Side-chain choices in a minibinder against a Plantibacter YdeI/OmpD-associated protein

Target sequence: MGRHADVGAAPLSATGTVVRLRPDLEEAIDDAGRLSFFRGLPNSAQRELAMWVERSDDAHRDARIEAVIELLAQRAVELRTAAPARTAGGQRR

Starting binder sequence: SIFRRAKRRMRRERAELPSPGGRELIQILIRMVEEQERMGTEEAREIVRLLAVRVDRVVAFFRRNQ

A model of the two together, with the target as the first chain:
Amino acid sequence: MGRHADVGAAPLSATGTVVRLRPDLEEAIDDAGRLSFFRGLPNSAQRELAMWVERSDDAHRDARIEAVIELLAQRAVELRTAAPARTAGGQRR
Amino acid sequence: SIFRRAKRRMRRERAELPSPGGRELIQILIRMVEEQERMGTEEAREIVRLLAVRVDRVVAFFRRNQ
Repeated sequence: MGRHADVGAAPLSATGTVVRLRPDLEEAIDDAGRLSFFRGLPNSAQRELAMWVERSDDAHRDARIEAVIELLAQRAVELRTAAPARTAGGQRR
Repeated sequence: SIFRRAKRRMRRERAELPSPGGRELIQILIRMVEEQERMGTEEAREIVRLLAVRVDRVVAFFRRNQ
């Protein structure tokens, strides 16, 4: 009877909804400006990506972190590509 | 539908990608498309279009970093 979800659930009532990231992955995502987007993904997707990085050995860990960044990056660019008139963007105030 | 086309393309790319790690990542993307398919909203369609573009970048990344 751990009542783990009831104890000090300040950030969230269910501990399973916050996917833990080791600092190097979290900082890389944050440095790329994509942490909010990553946290908006379904929790299952967050966990699978994090576990995919964790299953690598240390020698390949950086490459997997970079692959996650490649997956997450360019959100704004991808929206720009979906609207090919990019040169006109941003002036509509 | 765009969901079925995106999944078929991702499965093809996964099957041709020699990297086990790359194949695992593409499988994660396929499951994300399946989640968006269940939602069926216009936002879900936009997400799938973006994911399809990103699978190409992931494949290129793993082929470069062999």

The target was a Plantibacter protein annotated as bacteriocin-protection, YdeI or OmpD-associated, possibly a single domain of it. The site was mostly helical, with a hydrophobic surface formed by Leu41, Ala45, Leu49, Trp52, Ala67 and Leu71, and charged groups on Glu48, Arg64, Glu66 and Glu70. The 66-residue binder met it with its second and third helices.

All structures and effects on binding described here were computed, and none was measured. Each variant was made from and compared with the best design at that point, called the template.

1. E24M with L25W decreased predicted affinity sharply. On the template's second helix, Glu24 formed a salt bridge with target Arg64, and Leu25 lay against target Trp52. The variant could not be placed reliably on the target. Losing the charge or crowding in an indole could each have been responsible.

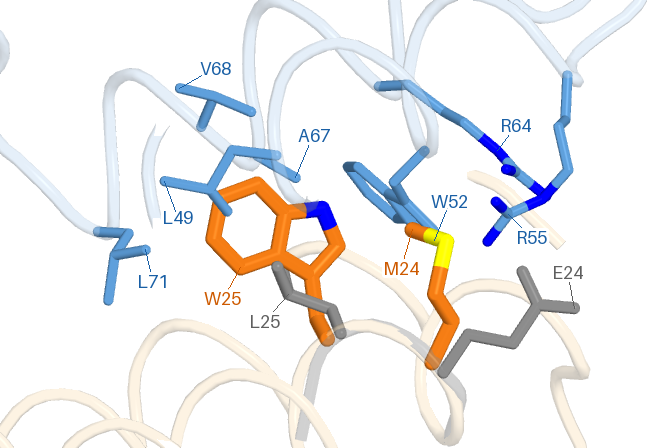
E24M and L25W laid onto the template's pose near target Trp52, Arg64 and Leu71, with old side chains gray, new ones orange and target residues blue. Only one of the repeated predictions is pictured each time, with dashes for its possible hydrogen bonds; only those that persist from model to model count as bonds in the text.

2. L29F was predicted to be severely damaging. Binder Leu29, on the second helix, had touched target Leu71, and with phenylalanine there was no dependable model of the complex. A rigid ring probably fitted this space poorly.

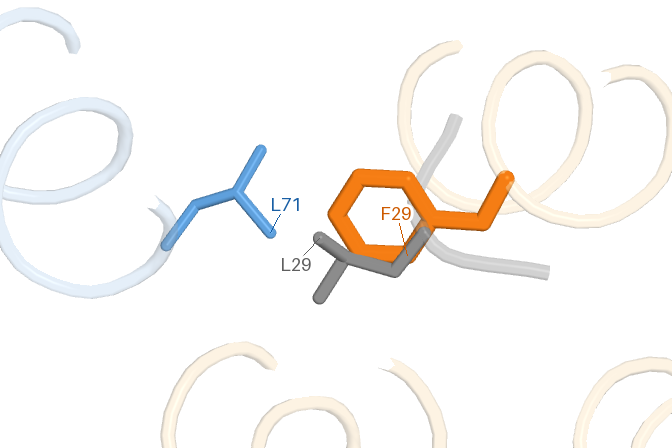
L29F beside target Leu71.

3. G21D came out ahead in the prediction and became the template. Glycine, on the second helix, had offered only a backbone hydrogen bond to target Trp52, whereas aspartate rested against target Trp52 and Arg64 and formed a salt bridge with the arginine. That charge pairing plausibly drove the gain. Elsewhere, binder Glu24 gained a hydrogen bond to target Trp52, Leu25 reached target Ala67 and Arg57 paired with target Glu70, while Phe62 lost touch with the tryptophan.

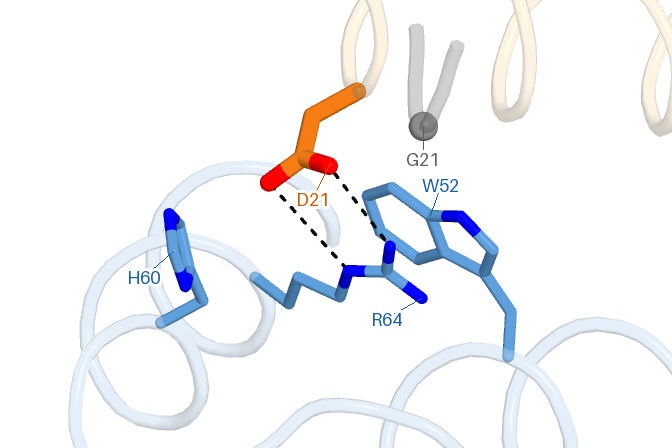
G21D with target Trp52, His60 and Arg64.

4. With L29M, predicted affinity increased, and the mutation was carried forward. Methionine contacted target Leu71 just as leucine had, and binder Leu25 now reached it too, although binder Met32 and Arg54 gave up some contacts. Given the phenylalanine result, a flexible, unbranched chain seemed to settle more easily here.

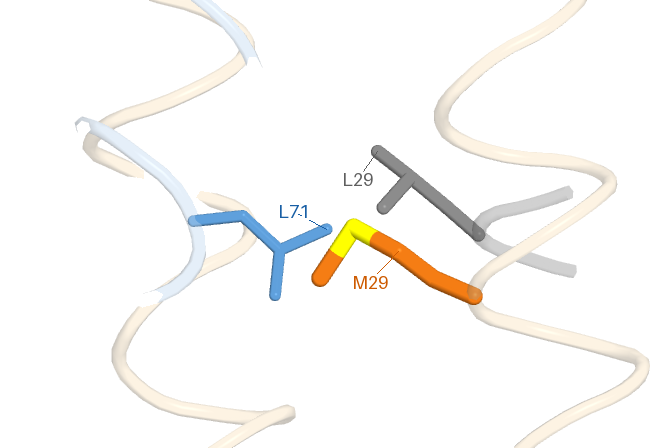
L29M next to target Leu71.

5. F61R fell far behind in the prediction. Binder Phe61, on the third helix, lay across target Glu66, Ala67 and Glu70. Arginine kept those neighbors and added salt bridges to the glutamates, so the contacts alone did not explain the loss. Perhaps exposed ion pairs were a poor substitute for a ring covering the alanine and the glutamates' carbon stems.

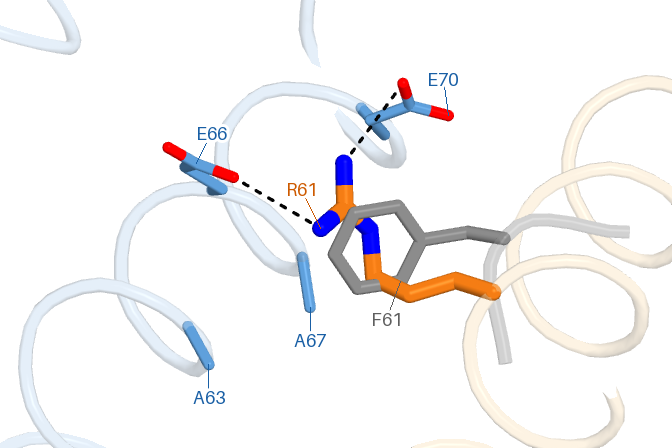
F61R with target Ala63, Glu66, Ala67 and Glu70.

6. I28T was predicted to be tolerated, with no real gain, so the template kept isoleucine. From the second helix, Ile28 spanned target Glu48, Leu49 and Trp52, while the smaller threonine reached only the glutamate. Binder Met32 shifted toward target Glu48 and Leu49, which may have compensated.

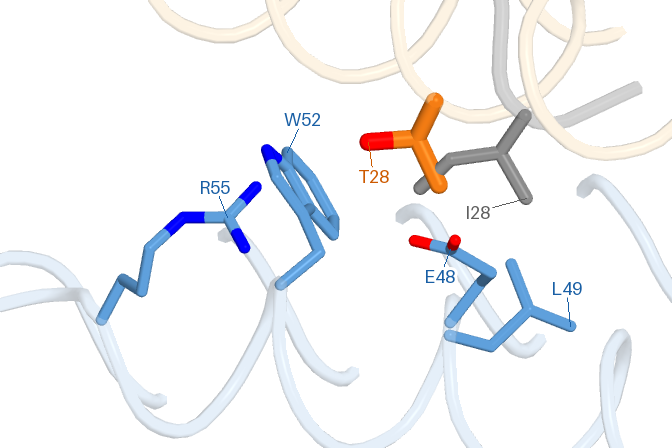
I28T with target Glu48, Leu49, Trp52 and Arg55.

7. I47L left predicted affinity about the same and was not kept. Isoleucine at this third-helix position touched target Leu41, and leucine touched target Phe37 as well. Either aliphatic isomer appeared to suit this hydrophobic patch.

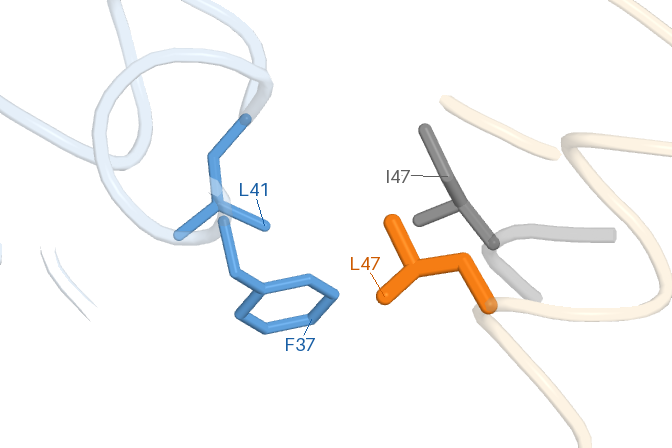
I47L beside target Phe37 and Leu41.

8. F62K brought a large decrease in predicted affinity. Binder Phe62, late in the third helix, had covered target Ala67, but lysine found no lasting partner. An alanine methyl offers nothing to a charged amine, so the lost nonpolar cover was the likely cost. Binder Arg57 also ended up near the like charge of target Arg75.

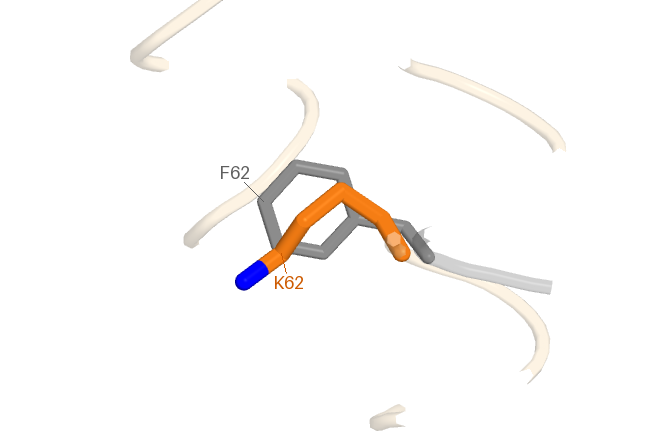
F62K, with the earlier binder laid onto the new pose and no target residue close enough to draw.

9. Q36Y together with R54A was predicted to be advantageous, and both entered the template. On the second helix, Gln36 had only grazed target Pro42, whereas tyrosine sat against it, as aromatic rings often do with proline. On the third, Ala54 kept the arginine's contact with target Leu71, lost that with target Gln74 and removed a positive charge near target Arg34. Better packing, less repulsion or both could have produced the gain.

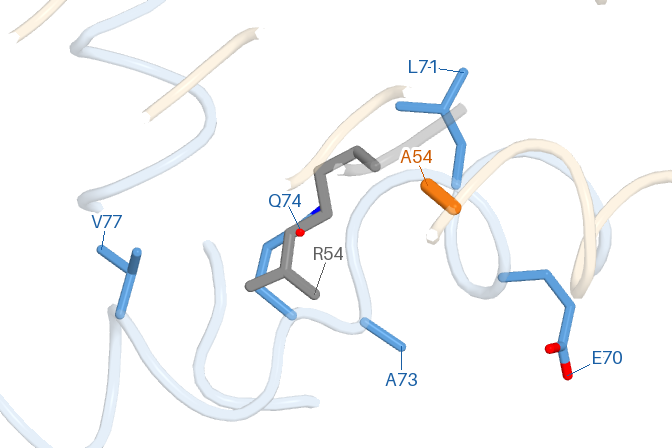
R54A with target Glu70, Leu71, Ala73 and Gln74.

10. Y36L came out level in the prediction, and tyrosine stayed. Leucine leaned on target Pro42 as the ring had, suggesting that this contact did not require an aromatic residue.

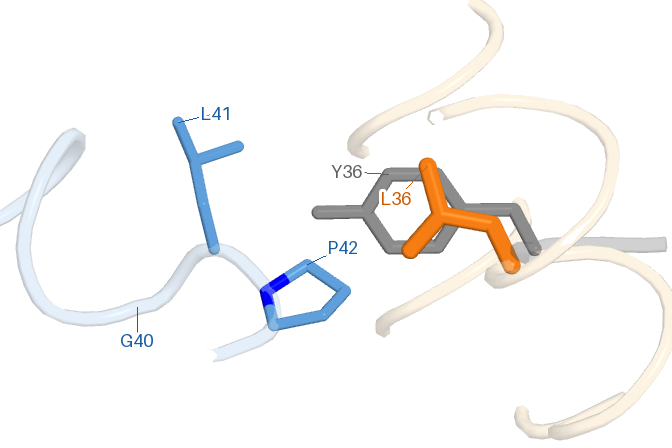
Y36L with target Gly40, Leu41 and Pro42.

11. L25F plus R57N lowered predicted affinity. Phenylalanine retained Leu25's contacts with target Trp52, Ala67 and Leu71 and added target Leu49 and Val68, but binder Asp21 came off the tryptophan. Asparagine lost Arg57's hydrogen bond to the backbone of target Glu70 and only brushed the surface. Either mutation could have been the costly one.

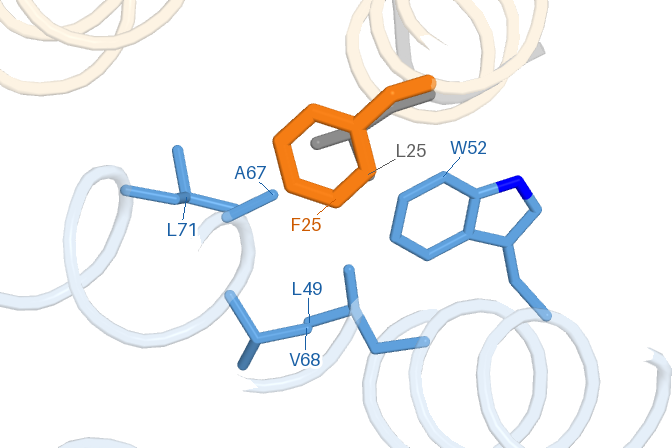
L25F among target Leu49, Trp52, Ala67, Val68 and Leu71.

12. L50F was neutral in the prediction and was not adopted. Binder Leu50, on the third helix, scarcely reached target Gln74, while phenylalanine met target Phe37, Leu71, Leu72 and Ala73. Why the broader contact earned nothing was unclear.

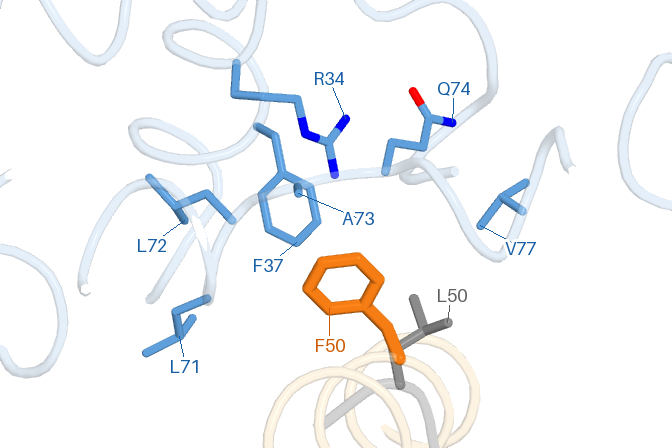
L50F with target Phe37, Leu71, Leu72, Ala73 and Gln74.

13. Combining L25Y and M32I was predicted to be very damaging. In the template, Leu25 sat among target Trp52, Ala67 and Leu71, and Met32, further along the second helix, touched target Leu41 and Ala45. No trustworthy binding arrangement emerged for the variant. A buried hydroxyl at 25 or a beta branch at 32 might have spoiled the fit.

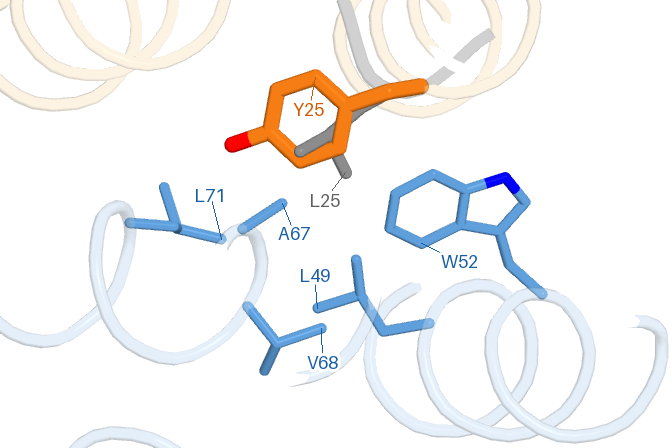
L25Y with target Leu49, Trp52, Ala67 and Leu71.

14. L25V with I28R came out far behind in the prediction. Binder Leu25 and Ile28 had both contacted target Trp52, and without them the binder's placement was uncertain. Valine may have left a gap, or arginine may have forced a charge against hydrophobic surface, but the two effects could not be separated.

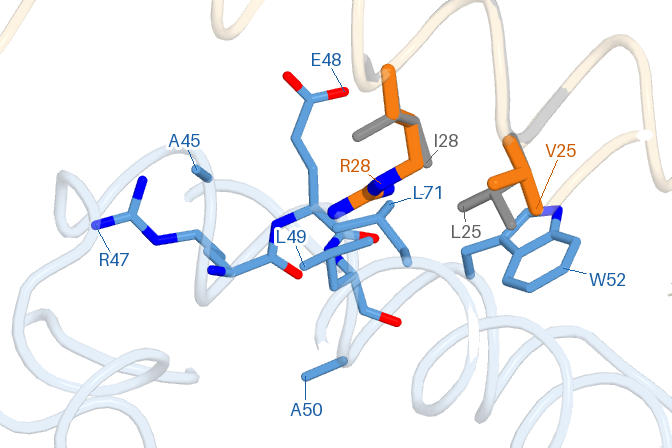
L25V and I28R laid onto the template's pose near target Glu48, Leu49, Trp52 and Leu71.

15. V58I made little difference to predicted affinity, so valine remained. This third-helix residue touched target Leu71, and isoleucine extended the contact to target Glu70. There was apparently room for the extra carbon but no need for it.

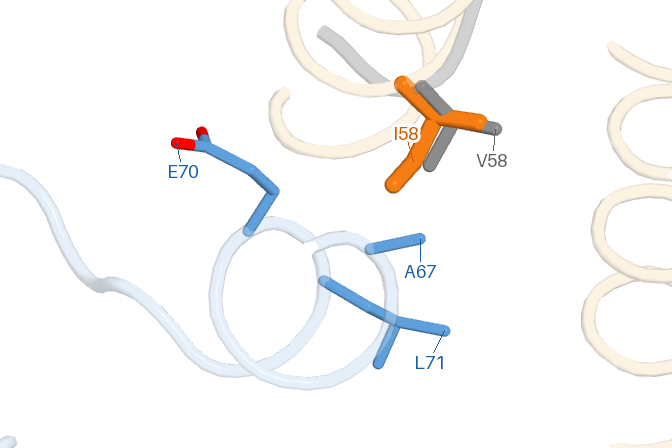
V58I with target Ala67, Glu70 and Leu71.

16. R64K was predicted to be tolerated, without displacing the template. The binder's own Arg64, near its C-terminus, only skimmed target Glu70, and lysine made no persistent contact. That was consistent with a charge-preserving swap at the rim of the interface.

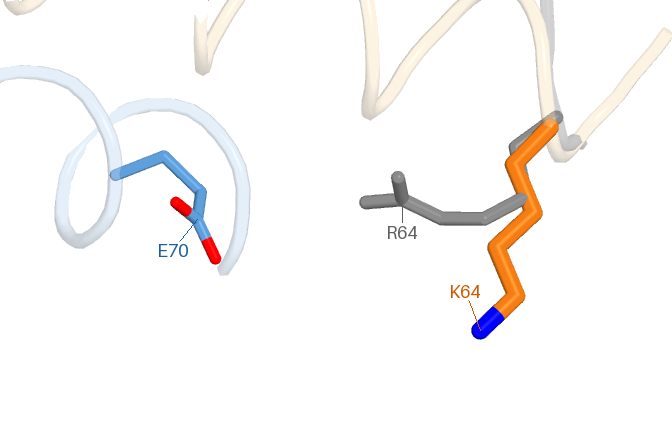
Binder mutation R64K near target Glu70.

17. M32Y decreased predicted affinity steeply. Methionine had rested on target Leu41 and Ala45. Tyrosine left the former, hydrogen-bonded to the latter's backbone and reached target Leu49, which binder Ile28 no longer touched. The ring probably disturbed neighboring packing more than the hydrogen bond could repay.

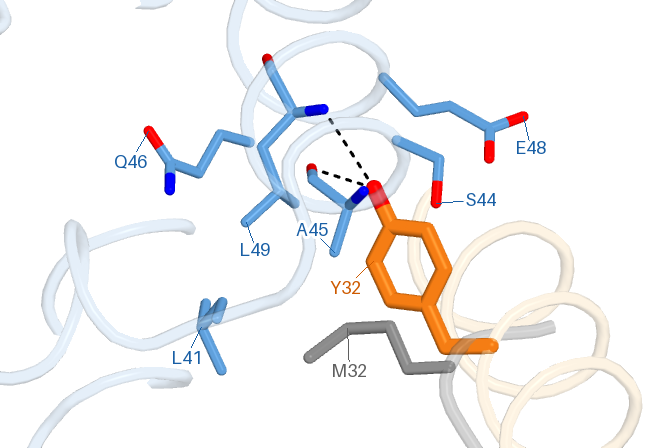
M32Y with target Leu41, Ala45, Glu48 and Leu49.

The best design overall was variant 9, which carried G21D, L29M, Q36Y and R54A. It came out far ahead of the starting binder in the prediction, with a confidently modelled interface.

Final binder sequence: SIFRRAKRRMRRERAELPSPDGRELIQIMIRMVEEYERMGTEEAREIVRLLAVAVDRVVAFFRRNQ

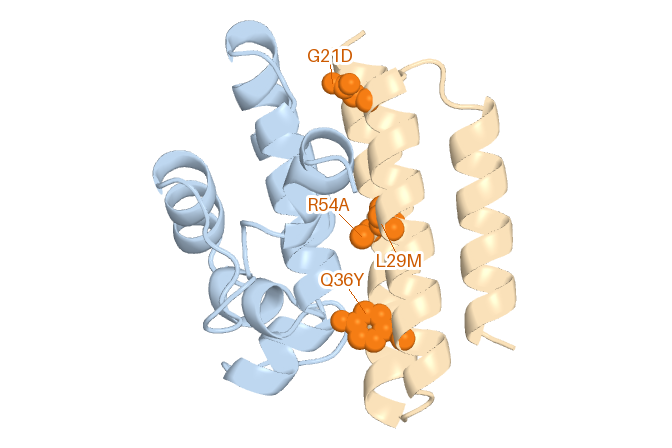
The whole final complex, with the target pale blue, the binder pale orange and side chains that differ from the start as orange spheres.

The predictions favored a second helix with acidic residues at one end and an aliphatic middle. Binder Asp21 and Glu24 engaged target Arg64 and Trp52, while binder Leu25, Ile28, Met29 and Met32 covered the hydrophobic surface from target Leu41 to Leu71. Methionine was the preferred residue among those tried at 29 and 32, and position 28 accepted threonine. Binder Arg31 and Glu35 made polar contacts with target Glu48 and Ser44, though neither was varied. Tyrosine or leucine at 36 served against target Pro42.

On the third helix, the predictions favored phenylalanine at 61 and 62 over target Ala67, and alanine at 54, at least alongside the mutation at 36. Positions 47, 50 and 58 accepted other hydrophobic residues without benefit. The choices to avoid, by the same predictions, were positive charges at 61 or 62 and aromatic rings at 29 or 32. Replacing binder Leu25 also looked risky, since every such variant fell behind, although each carried a second mutation.